Engineer: A catalytic histidine marks the site on our target, the phosphohistidine phosphatase SixA. The target sequence is: MKVCIMRHGEAGFSASSDSSRYLTPLGIRQAIQAGQWLKQQNFQFDIGLVSPYLRAQQTLAELSSQVSVSTVETDKLLVPGGNPEYIANLLSTFPSQGFEQVIIVSHLPLVGYLVNELCPDISPPMFPTASIACIELTSTIGKLEWFHQAE

The starting minibinder, 93 residues long, is: GRRIRYRGVEFPAEEVERLIERLEREKPTINARLDALIDLAEYGVSRLDARTLALAMLVAERVMERAGAPPSEAAFVTRQLDDLQERYERRAQ

Here is the predicted structure of the unmutated complex.
């Protein structure tokens, strides 16, 4: 199973609350370009898991205008305070559901900790906005295949 | 008023304290606070705003100290912020 772990695009600070901060024009461009790149890599995602925070929601929406995401599930455990062990446990149930390609859109530092949770030999990597780590998850063993940064 | 010098920028201590207090009031976990501060640092880099970048880095350091963050977690967050400082320096020439 391929799992792409993505940090949301650049967001502004004009909103009235943290959860309602929205993407800047750059953040929107980052998400579109990431989606275009993923389509060029022949991805077709069976499911997208996304934080309820607006900046993550917008990132997935813009990405999904460019690359196929068949089902979207908002998961409150993908917020900044979320638990990487829970997410890894959830992912372990996905192969039996026929999910082969998964995209996750979330926040730092959680996305870095999730890479380490799935790939214990890899220290949490740095995540610029809209960057993507792709992991091949075989049973309970993850292998980091590549890391993509937005420009 | 007391002043704090950090990475060549001076801040009124009251400004730093108010931001920490707001983060602690509005965000229930250290990771939620650090998420906002990393986003603020990145926003400062994209605007070539050295003061915003320095403030975000200083407050992140203080938030981690106050919470007693484990050294490995503090090092990870510090590495994210140091990368942002390096990107700022390259863009500012």
């Amino acid at each position: 199973m391929k799992v792409c772990i993505m940090r949301h695009g650049e967001a502004g600070f004009s909103a009235s609350s943290d959860s309602s901060r929205y993407l800047t024009p750059l953040g929107i461009r980052q998400a579109i370009q990431a989606g275009q790149w993923l389509k060029q890599q022949n991805f077709q995602f069976d499911i997208g898991l996304v934080s309820p925070y607006l900046r993550a929601q917008q990132t997935l929406a813009e990405l999904s205008s460019q690359v196929s995401v068949s089902t979207v599930e908002t998961d409150k455990l993908l917020v900044p305070g979320g638990n990487p062990e829970y997410i890894a446990n959830l992912l372990s149930t996905f192969p039996s559901q026929g999910f082969e390609q998964v995209i996750i859109v979330s926040h730092l530092p959680l996305v870095g900790y999730l890479v380490n949770e799935l790939c214990p030999d890899i220290s949490p990597p740095m995540f610029p906005t809209a960057s993507i780590a792709c992991i091949e998850l075989t049973s309970t063993i993850g292998k980091l295949e590549w890391f993509h940064q937005a420009e | 008023g007391r002043r704090i010098r950090y990475r060549g920028v001076e801040f009124p201590a009251e400004e730093v304290e108010r931001l920490i207090e707001r983060l602690e009031r509005e965000k229930p976990t250290i990771n939620a606070r650090l998420d906002a501060l990393i986003d603020l640092a990145e926003y400062g880099v994209s605007r070539l705003d050295a003061r915003t970048l320095a403030l975000a880095m200083l407050v992140a350091e203080r938030v981690m100290e106050r919470a007693g963050a484990p050294p490995s977690e503090a090092a990870f967050v510090t590495r994210q912020l140091d990368d942002l400082q390096e990107r700022y320096e390259r863009r500012a020439q």

Analyst: All the structures and binding effects we discuss are computed, not measured. The binder meets the target mainly through its second helix, including positions 31 to 47, and its fourth, including 73 to 86.

Engineer: Binder Asn31 touches target Pro109, while Glu86 has no steady partner. How does Asn31Pro/Glu86Arg stack up against the start?

Analyst: Roughly level in predicted binding, so the start remains the current lead. Pro31 adds target Pro80 and Gly81, and Arg86 finds no partner. Losses elsewhere, including binder Glu42's hydrogen bond to target Thr129, may offset the gain.

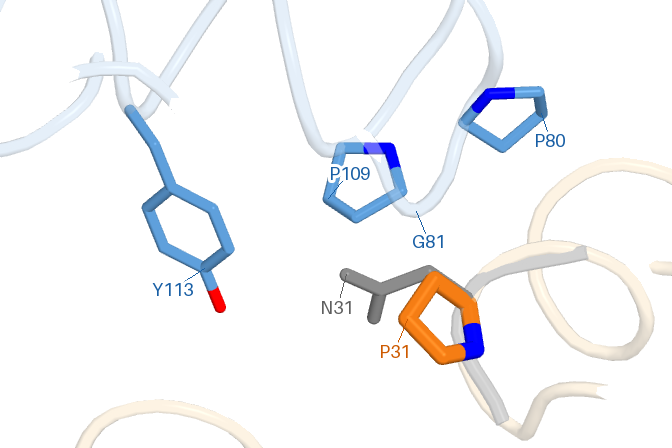
Asn31Pro, with the old side chain gray, the new one orange, and target Pro80, Gly81 and Pro109 blue. In every panel, a dashed line is a polar contact in that particular model; some don't hold up in repeat predictions, and the text doesn't count them.

Engineer: Binder Ile38 rests on target Leu108, and Asp83 on target Met126. Would Ile38Tyr/Asp83Ile tighten or loosen the grip?

Analyst: Loosen it greatly, by prediction. No reliable bound arrangement emerges. Tyrosine may be too bulky beside Leu108, but either mutation could be responsible.

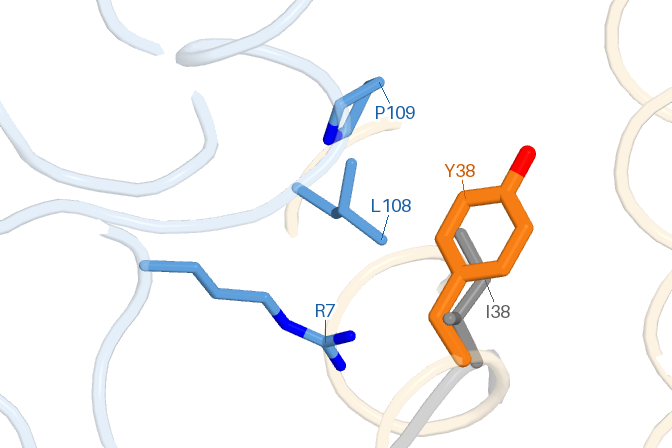
Ile38Tyr beside target Arg7, Leu108 and Pro109.

Engineer: Binder Asp35 pairs with the target's Arg55, touches its Pro80 and His107, and lies near its like-charged Asp18. Binder Phe76 covers target Leu108, Pro109, Tyr113, Pro124 and Pro125. Does Asp35Met/Phe76Val make the binder less effective?

Analyst: Yes, far less effective in the model, and its placement becomes uncertain. Removing a salt bridge and shrinking a broad hydrophobic contact could both hurt.

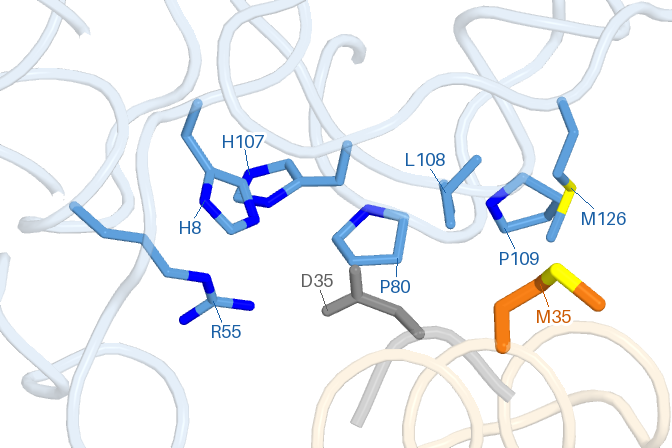
Asp35Met among target Arg55, Pro80 and His107.

Engineer: Is Asn31Pro alone, at that contact with target Pro109, bad news for binding?

Analyst: Neither good nor bad, as predicted, and it isn't kept. Proline again adds target Pro80 and Gly81, while binder Asp35 loses target His107. Touching more residues need not improve a design.

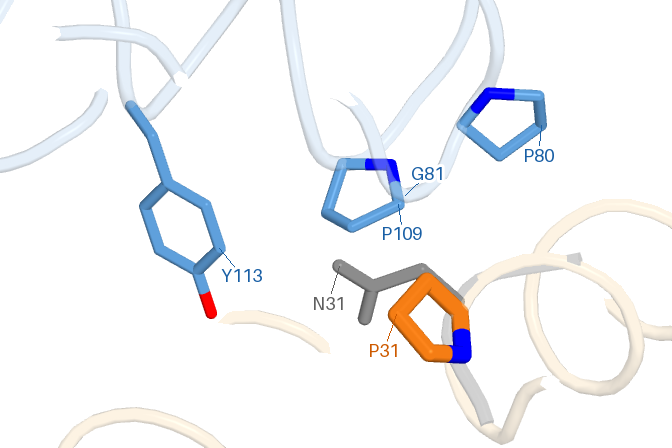
Asn31Pro near target Pro80, Gly81, Pro109 and Tyr113.

Engineer: What would you expect from Asp35His, which replaces only that partner of target Arg55?

Analyst: Expect much weaker binding, with no dependable pose. Histidine is bulkier and mostly neutral, which suggests that aspartate's charge, size or both matter here.

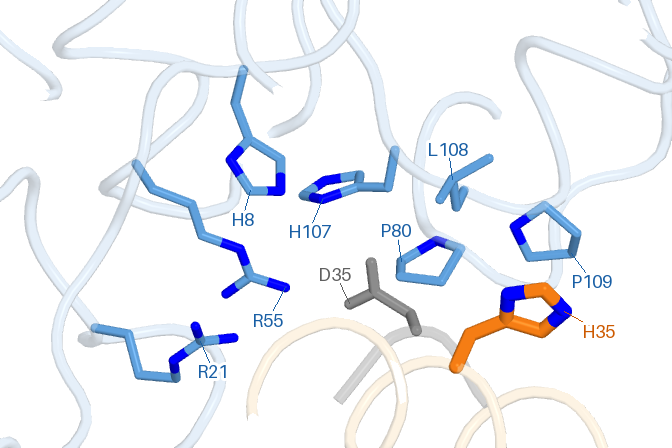
Asp35His among target His8, Arg21, Arg55 and His107.

Engineer: Binder Tyr43 leans on target Phe13, and Glu73 on target Tyr113. How does Tyr43Leu/Glu73Leu compare with the current lead?

Analyst: Ahead in predicted binding, so it becomes the current lead. Both contacts persist, while Leu43 adds target Glu10 and Leu73 adds target Pro109. Leucine plausibly suits the proline and aromatic ring better than a charged glutamate does, though neither mutation is isolated.

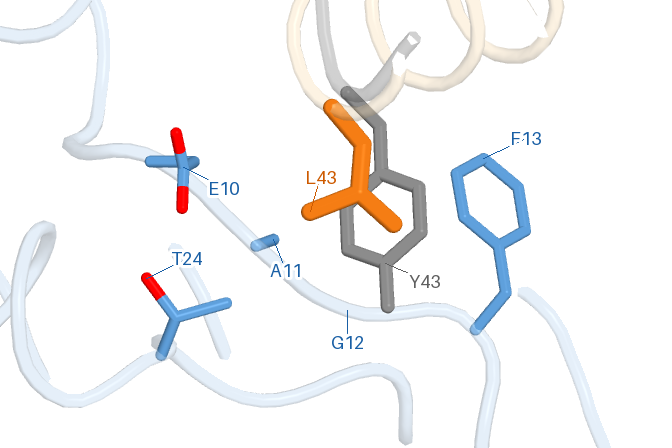
Tyr43Leu beside target Glu10, Ala11, Gly12 and Phe13.

Engineer: Lys27, in a binder loop, forms a salt bridge with target Asp18, and binder Ser46 hydrogen-bonds to target Glu10. Would Lys27Phe/Ser46Arg tighten or loosen the hold?

Analyst: Loosen it sharply, in the prediction. The binder shifts, putting Phe27 against target Leu108, Met126 and Phe127, and Arg46 against target Gly81. These larger side chains may be incompatible with the original seating.

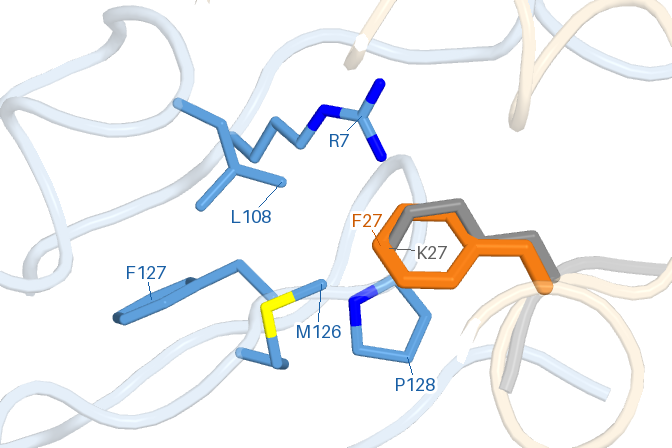
Lys27Phe near target Leu108, Met126 and Phe127, with the old binder laid onto the new pose.

Engineer: In the current lead, Glu42 hydrogen-bonds to target Thr129, and Leu43 touches target Glu10 and Phe13. Does Glu42Arg/Leu43Ile render the binder less effective?

Analyst: Yes, predicted binding is far poorer, without a trustworthy pose. Arginine would bring positive charge near target Arg7, and isoleucine's branching near the backbone may also fit badly.

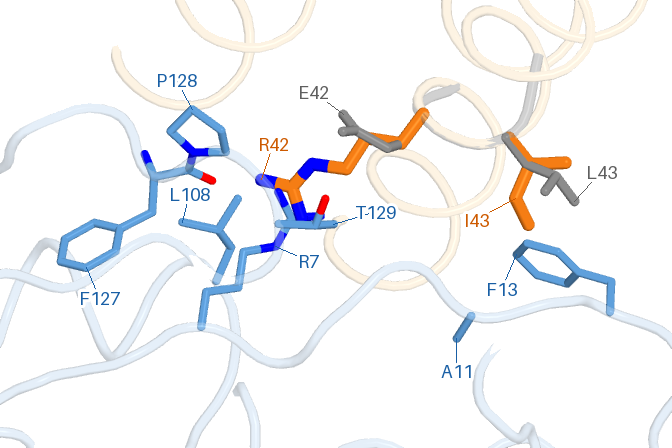
Glu42Arg/Leu43Ile laid onto the earlier pose, near target Arg7, Phe13 and Thr129.

Engineer: Is Glu42Asp, shortening that same partner of target Thr129, bad news?

Analyst: No, it's very good news for predicted binding, and it joins the current lead. Asp42 still touches Thr129 but trades the hydrogen bond for a salt bridge with target Arg7. Glutamate also reaches Arg7 in the starting design, so the advantage probably lies in how comfortably the shorter acid fits.

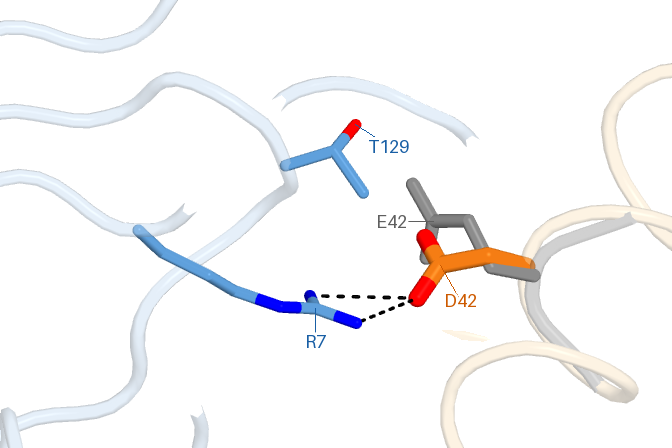
Glu42Asp with target Arg7 and Thr129.

Engineer: Binder Asp35 pairs with target Arg55, and Ser46 with target Glu10. What would you expect from Asp35Glu/Ser46Arg?

Analyst: Expect far weaker binding. The model cannot place this mutant with confidence. Position 35 keeps its charge, so extra length may be the trouble, but Ser46Arg also appears in another poor mutant and could be responsible.

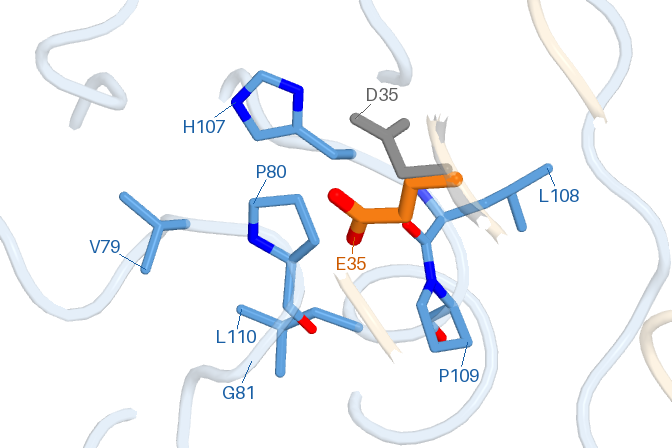
Asp35Glu laid onto the earlier pose, near target Pro80, His107 and Leu108.

Engineer: Binder Leu40 touches target Phe13, and Leu73 touches target Pro109 and Tyr113. Where does Leu40Val/Leu73Phe stand against the current lead?

Analyst: Behind it in computed binding. Both positions keep their partners, and although binder Phe76 loses target Gly112, the contacts don't clearly explain the decline.

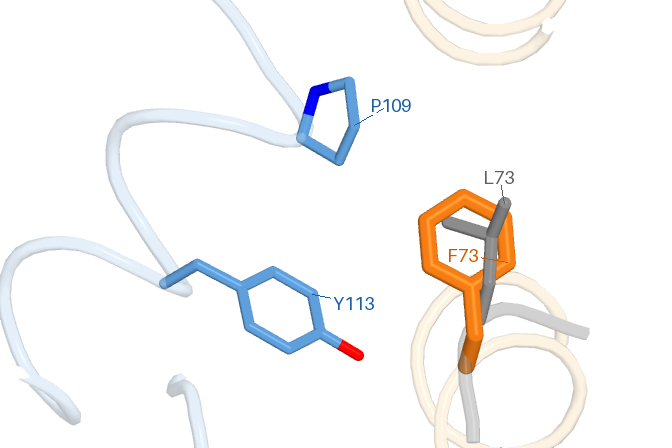
Leu73Phe beside target Pro109 and Tyr113.

Engineer: Would Asp35Thr, at the contact with target Arg55 and Pro80, tighten or loosen the grip?

Analyst: Loosen it greatly, the model says. Thr35 keeps Pro80 and hydrogen-bonds to the backbone of target Leu108, but the salt bridge is gone. Together with the histidine result, this suggests the position needs negative charge.

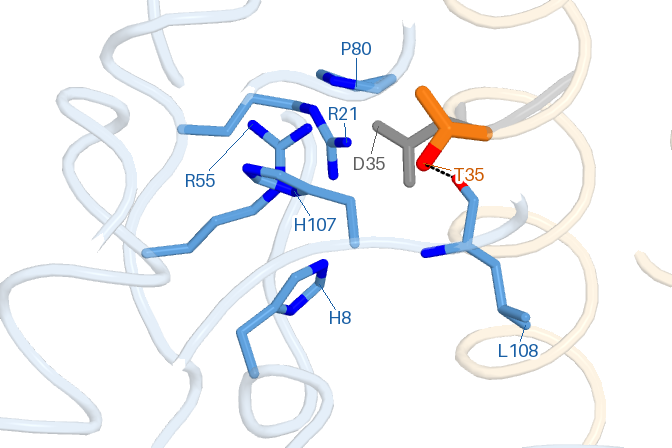
Asp35Thr among target Arg55, Pro80 and Leu108.

Engineer: Binder Asn31 still touches target Pro109. Does Asn31Pro make the current lead less effective?

Analyst: No, about equally effective by prediction, so asparagine stays. Proline's added contacts with target Pro80 and Gly81 again bring no evident benefit.

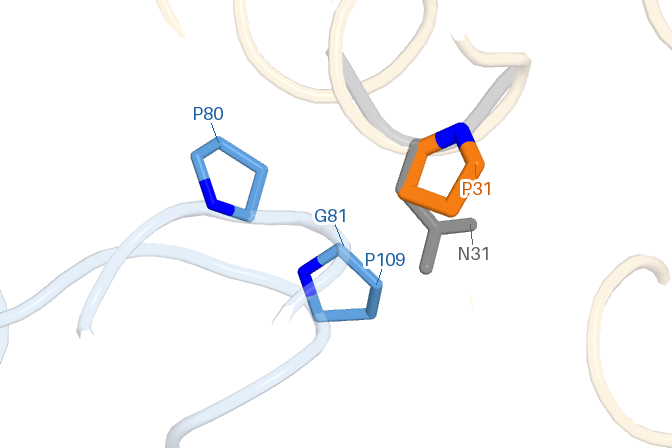
Asn31Pro with target Pro80, Gly81 and Pro109.

Engineer: Binder Asp42 pairs with target Arg7. Binder Gln80 lies against target Leu108 and Met126 and hydrogen-bonds to the backbone of target Phe127. Is Asp42Asn/Gln80Asn bad news?

Analyst: Yes, very bad news for modelled binding. Asn42 hydrogen-bonds to target Glu10 instead, and Asn80 retains only Met126. Lost charge at one position and lost reach at the other may both contribute.

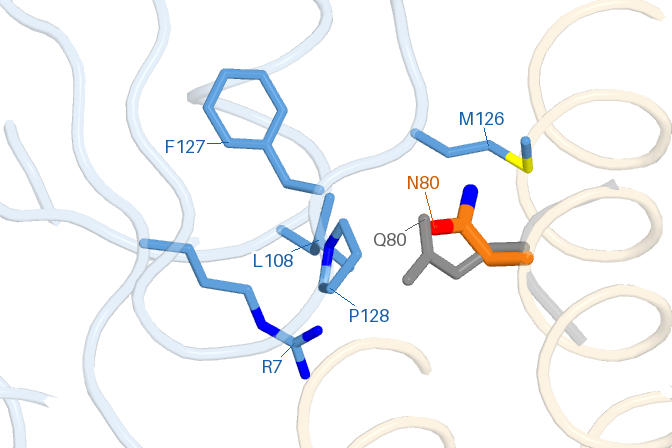
Gln80Asn near target Leu108, Met126 and Phe127.

Engineer: Binder Phe76 occupies the patch around target Pro109 and Pro125. Binder Arg79 hydrogen-bonds to the backbone of target Pro124 and touches target Met126. What should I expect from Phe76Tyr/Arg79Val?

Analyst: Expect roughly unchanged binding, so the current lead stays. Tyr76 adds a hydrogen bond to Pro125's backbone, while Val79 loses the Pro124 bond and only grazes Met126. The gain and loss may cancel.

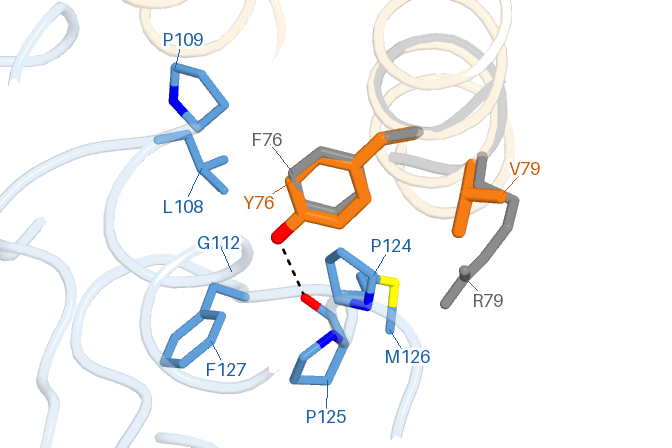
Phe76Tyr/Arg79Val near target Pro124, Pro125 and Met126.

Engineer: Lys27Ala/Phe76Tyr changes that same ring along with the lysine paired with target Asp18. How does it stack up?

Analyst: Ahead in predicted binding, and it becomes the current lead. Tyr76 keeps the ring's contacts and bonds to the backbone of target Pro125. Ala27 touches Asp18 without a salt bridge, and Leu19 and Arg22 in the binder's first helix now reach target Phe13. Tyrosine may pay off when Arg79 is retained, but alanine could equally deserve the credit.

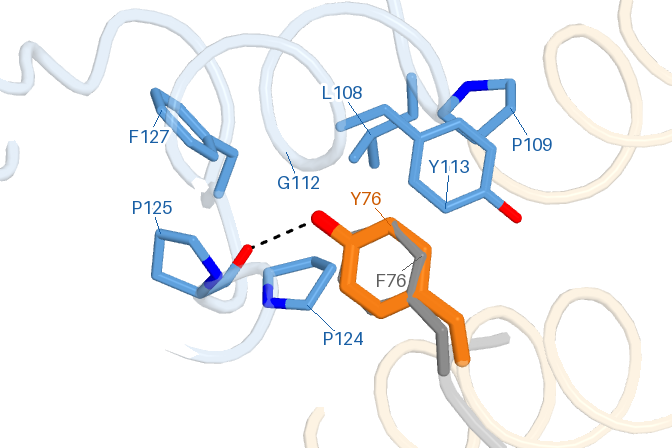
Phe76Tyr among target Leu108, Tyr113, Pro124 and Pro125.

Engineer: Binder Asp39 forms salt bridges with target Arg7, Arg21 and Arg55, and binder Asp42 shares Arg7. Would Asp39Gln/Asp42Glu tighten or loosen the hold?

Analyst: Loosen it substantially, by prediction. Gln39 hydrogen-bonds to Arg21 and Arg55 but cannot balance their charge, while Glu42 still pairs with Arg7. Neutralizing position 39 probably hurts, though this mutant also reverses the favorable shortening at 42.

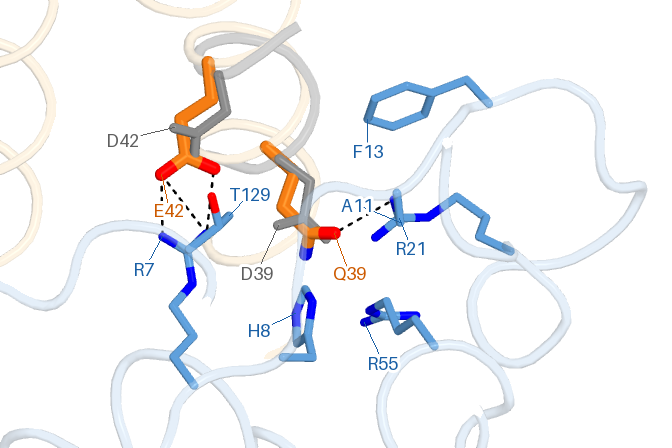
Asp39Gln/Asp42Glu among target Arg7, Arg21, Arg55 and Thr129.

Engineer: Binder Ala27 touches target Asp18, and Tyr76 spans the patch from target Leu108 to Pro125. Does Ala27Tyr/Tyr76Lys leave the binder less effective?

Analyst: Yes, far less effective in the prediction, with no convincing bound pose. Lysine would put charge against a largely nonpolar surface, and the bulk of Tyr27 may add to the problem.

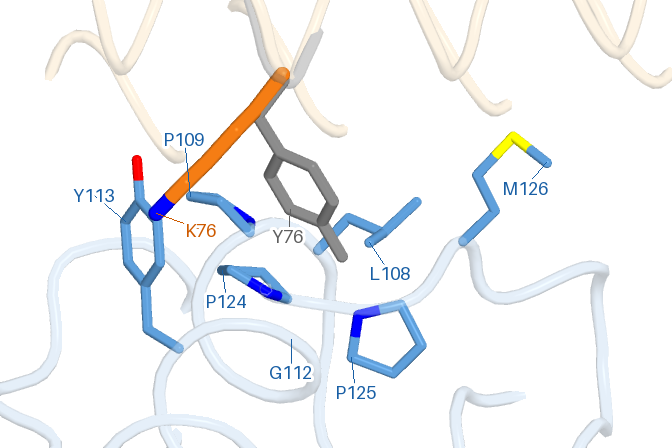
Tyr76Lys laid onto the earlier pose, near target Leu108, Pro109, Tyr113 and Pro125.

Engineer: Which design is best overall?

Analyst: The one carrying Lys27Ala/Glu42Asp/Tyr43Leu/Glu73Leu/Phe76Tyr, which has a confidently modelled interface and far better predicted binding than the start. Its sequence is: GRRIRYRGVEFPAEEVERLIERLEREAPTINARLDALIDLADLGVSRLDARTLALAMLVAERVMERAGAPPSLAAYVTRQLDDLQERYERRAQ

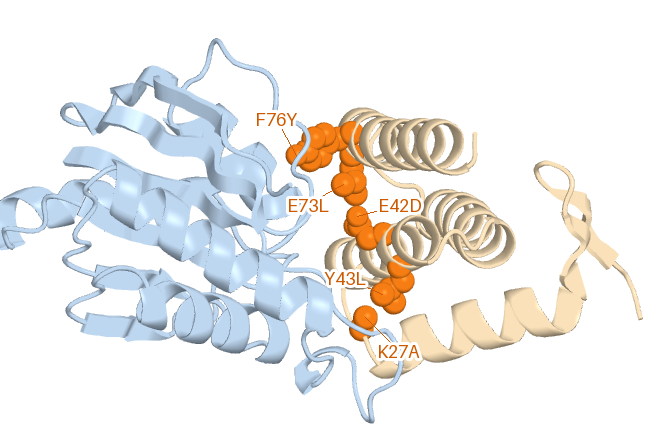
The final complex, with the target pale blue, the binder pale orange, and side chains that differ from the start as orange spheres.

Engineer: What does this target want from a binder?

Analyst: The predictions favor short acids on the second helix, with aspartates at 35, 39 and 42 facing the target's cluster of Arg7, Arg21 and Arg55. Single mutations support that choice at 35 and 42, while the case for 39 rests on its contacts and a double mutant. Nonpolar side chains flank those acids: Ile38 against target Leu108, and Leu40 and Leu43 against target Phe13.

On the fourth helix, they favor leucine at 73 and an aromatic ring at 76 over the target's proline-rich patch, with Tyr76, Arg79 and Gln80 reaching the target's backbone for hydrogen bonds. Those preferences come from paired mutations and are less certain. Elsewhere, binder position 31 accepts asparagine or proline, and 27 can be as small as alanine.

The predictions argue against replacing Asp35, neutralizing the acids or lengthening Asp42. More tentatively, they disfavor positive charge at 42, 46 or 76, shorter side chains at 76 or 80, and bulky rings at 27 or 38.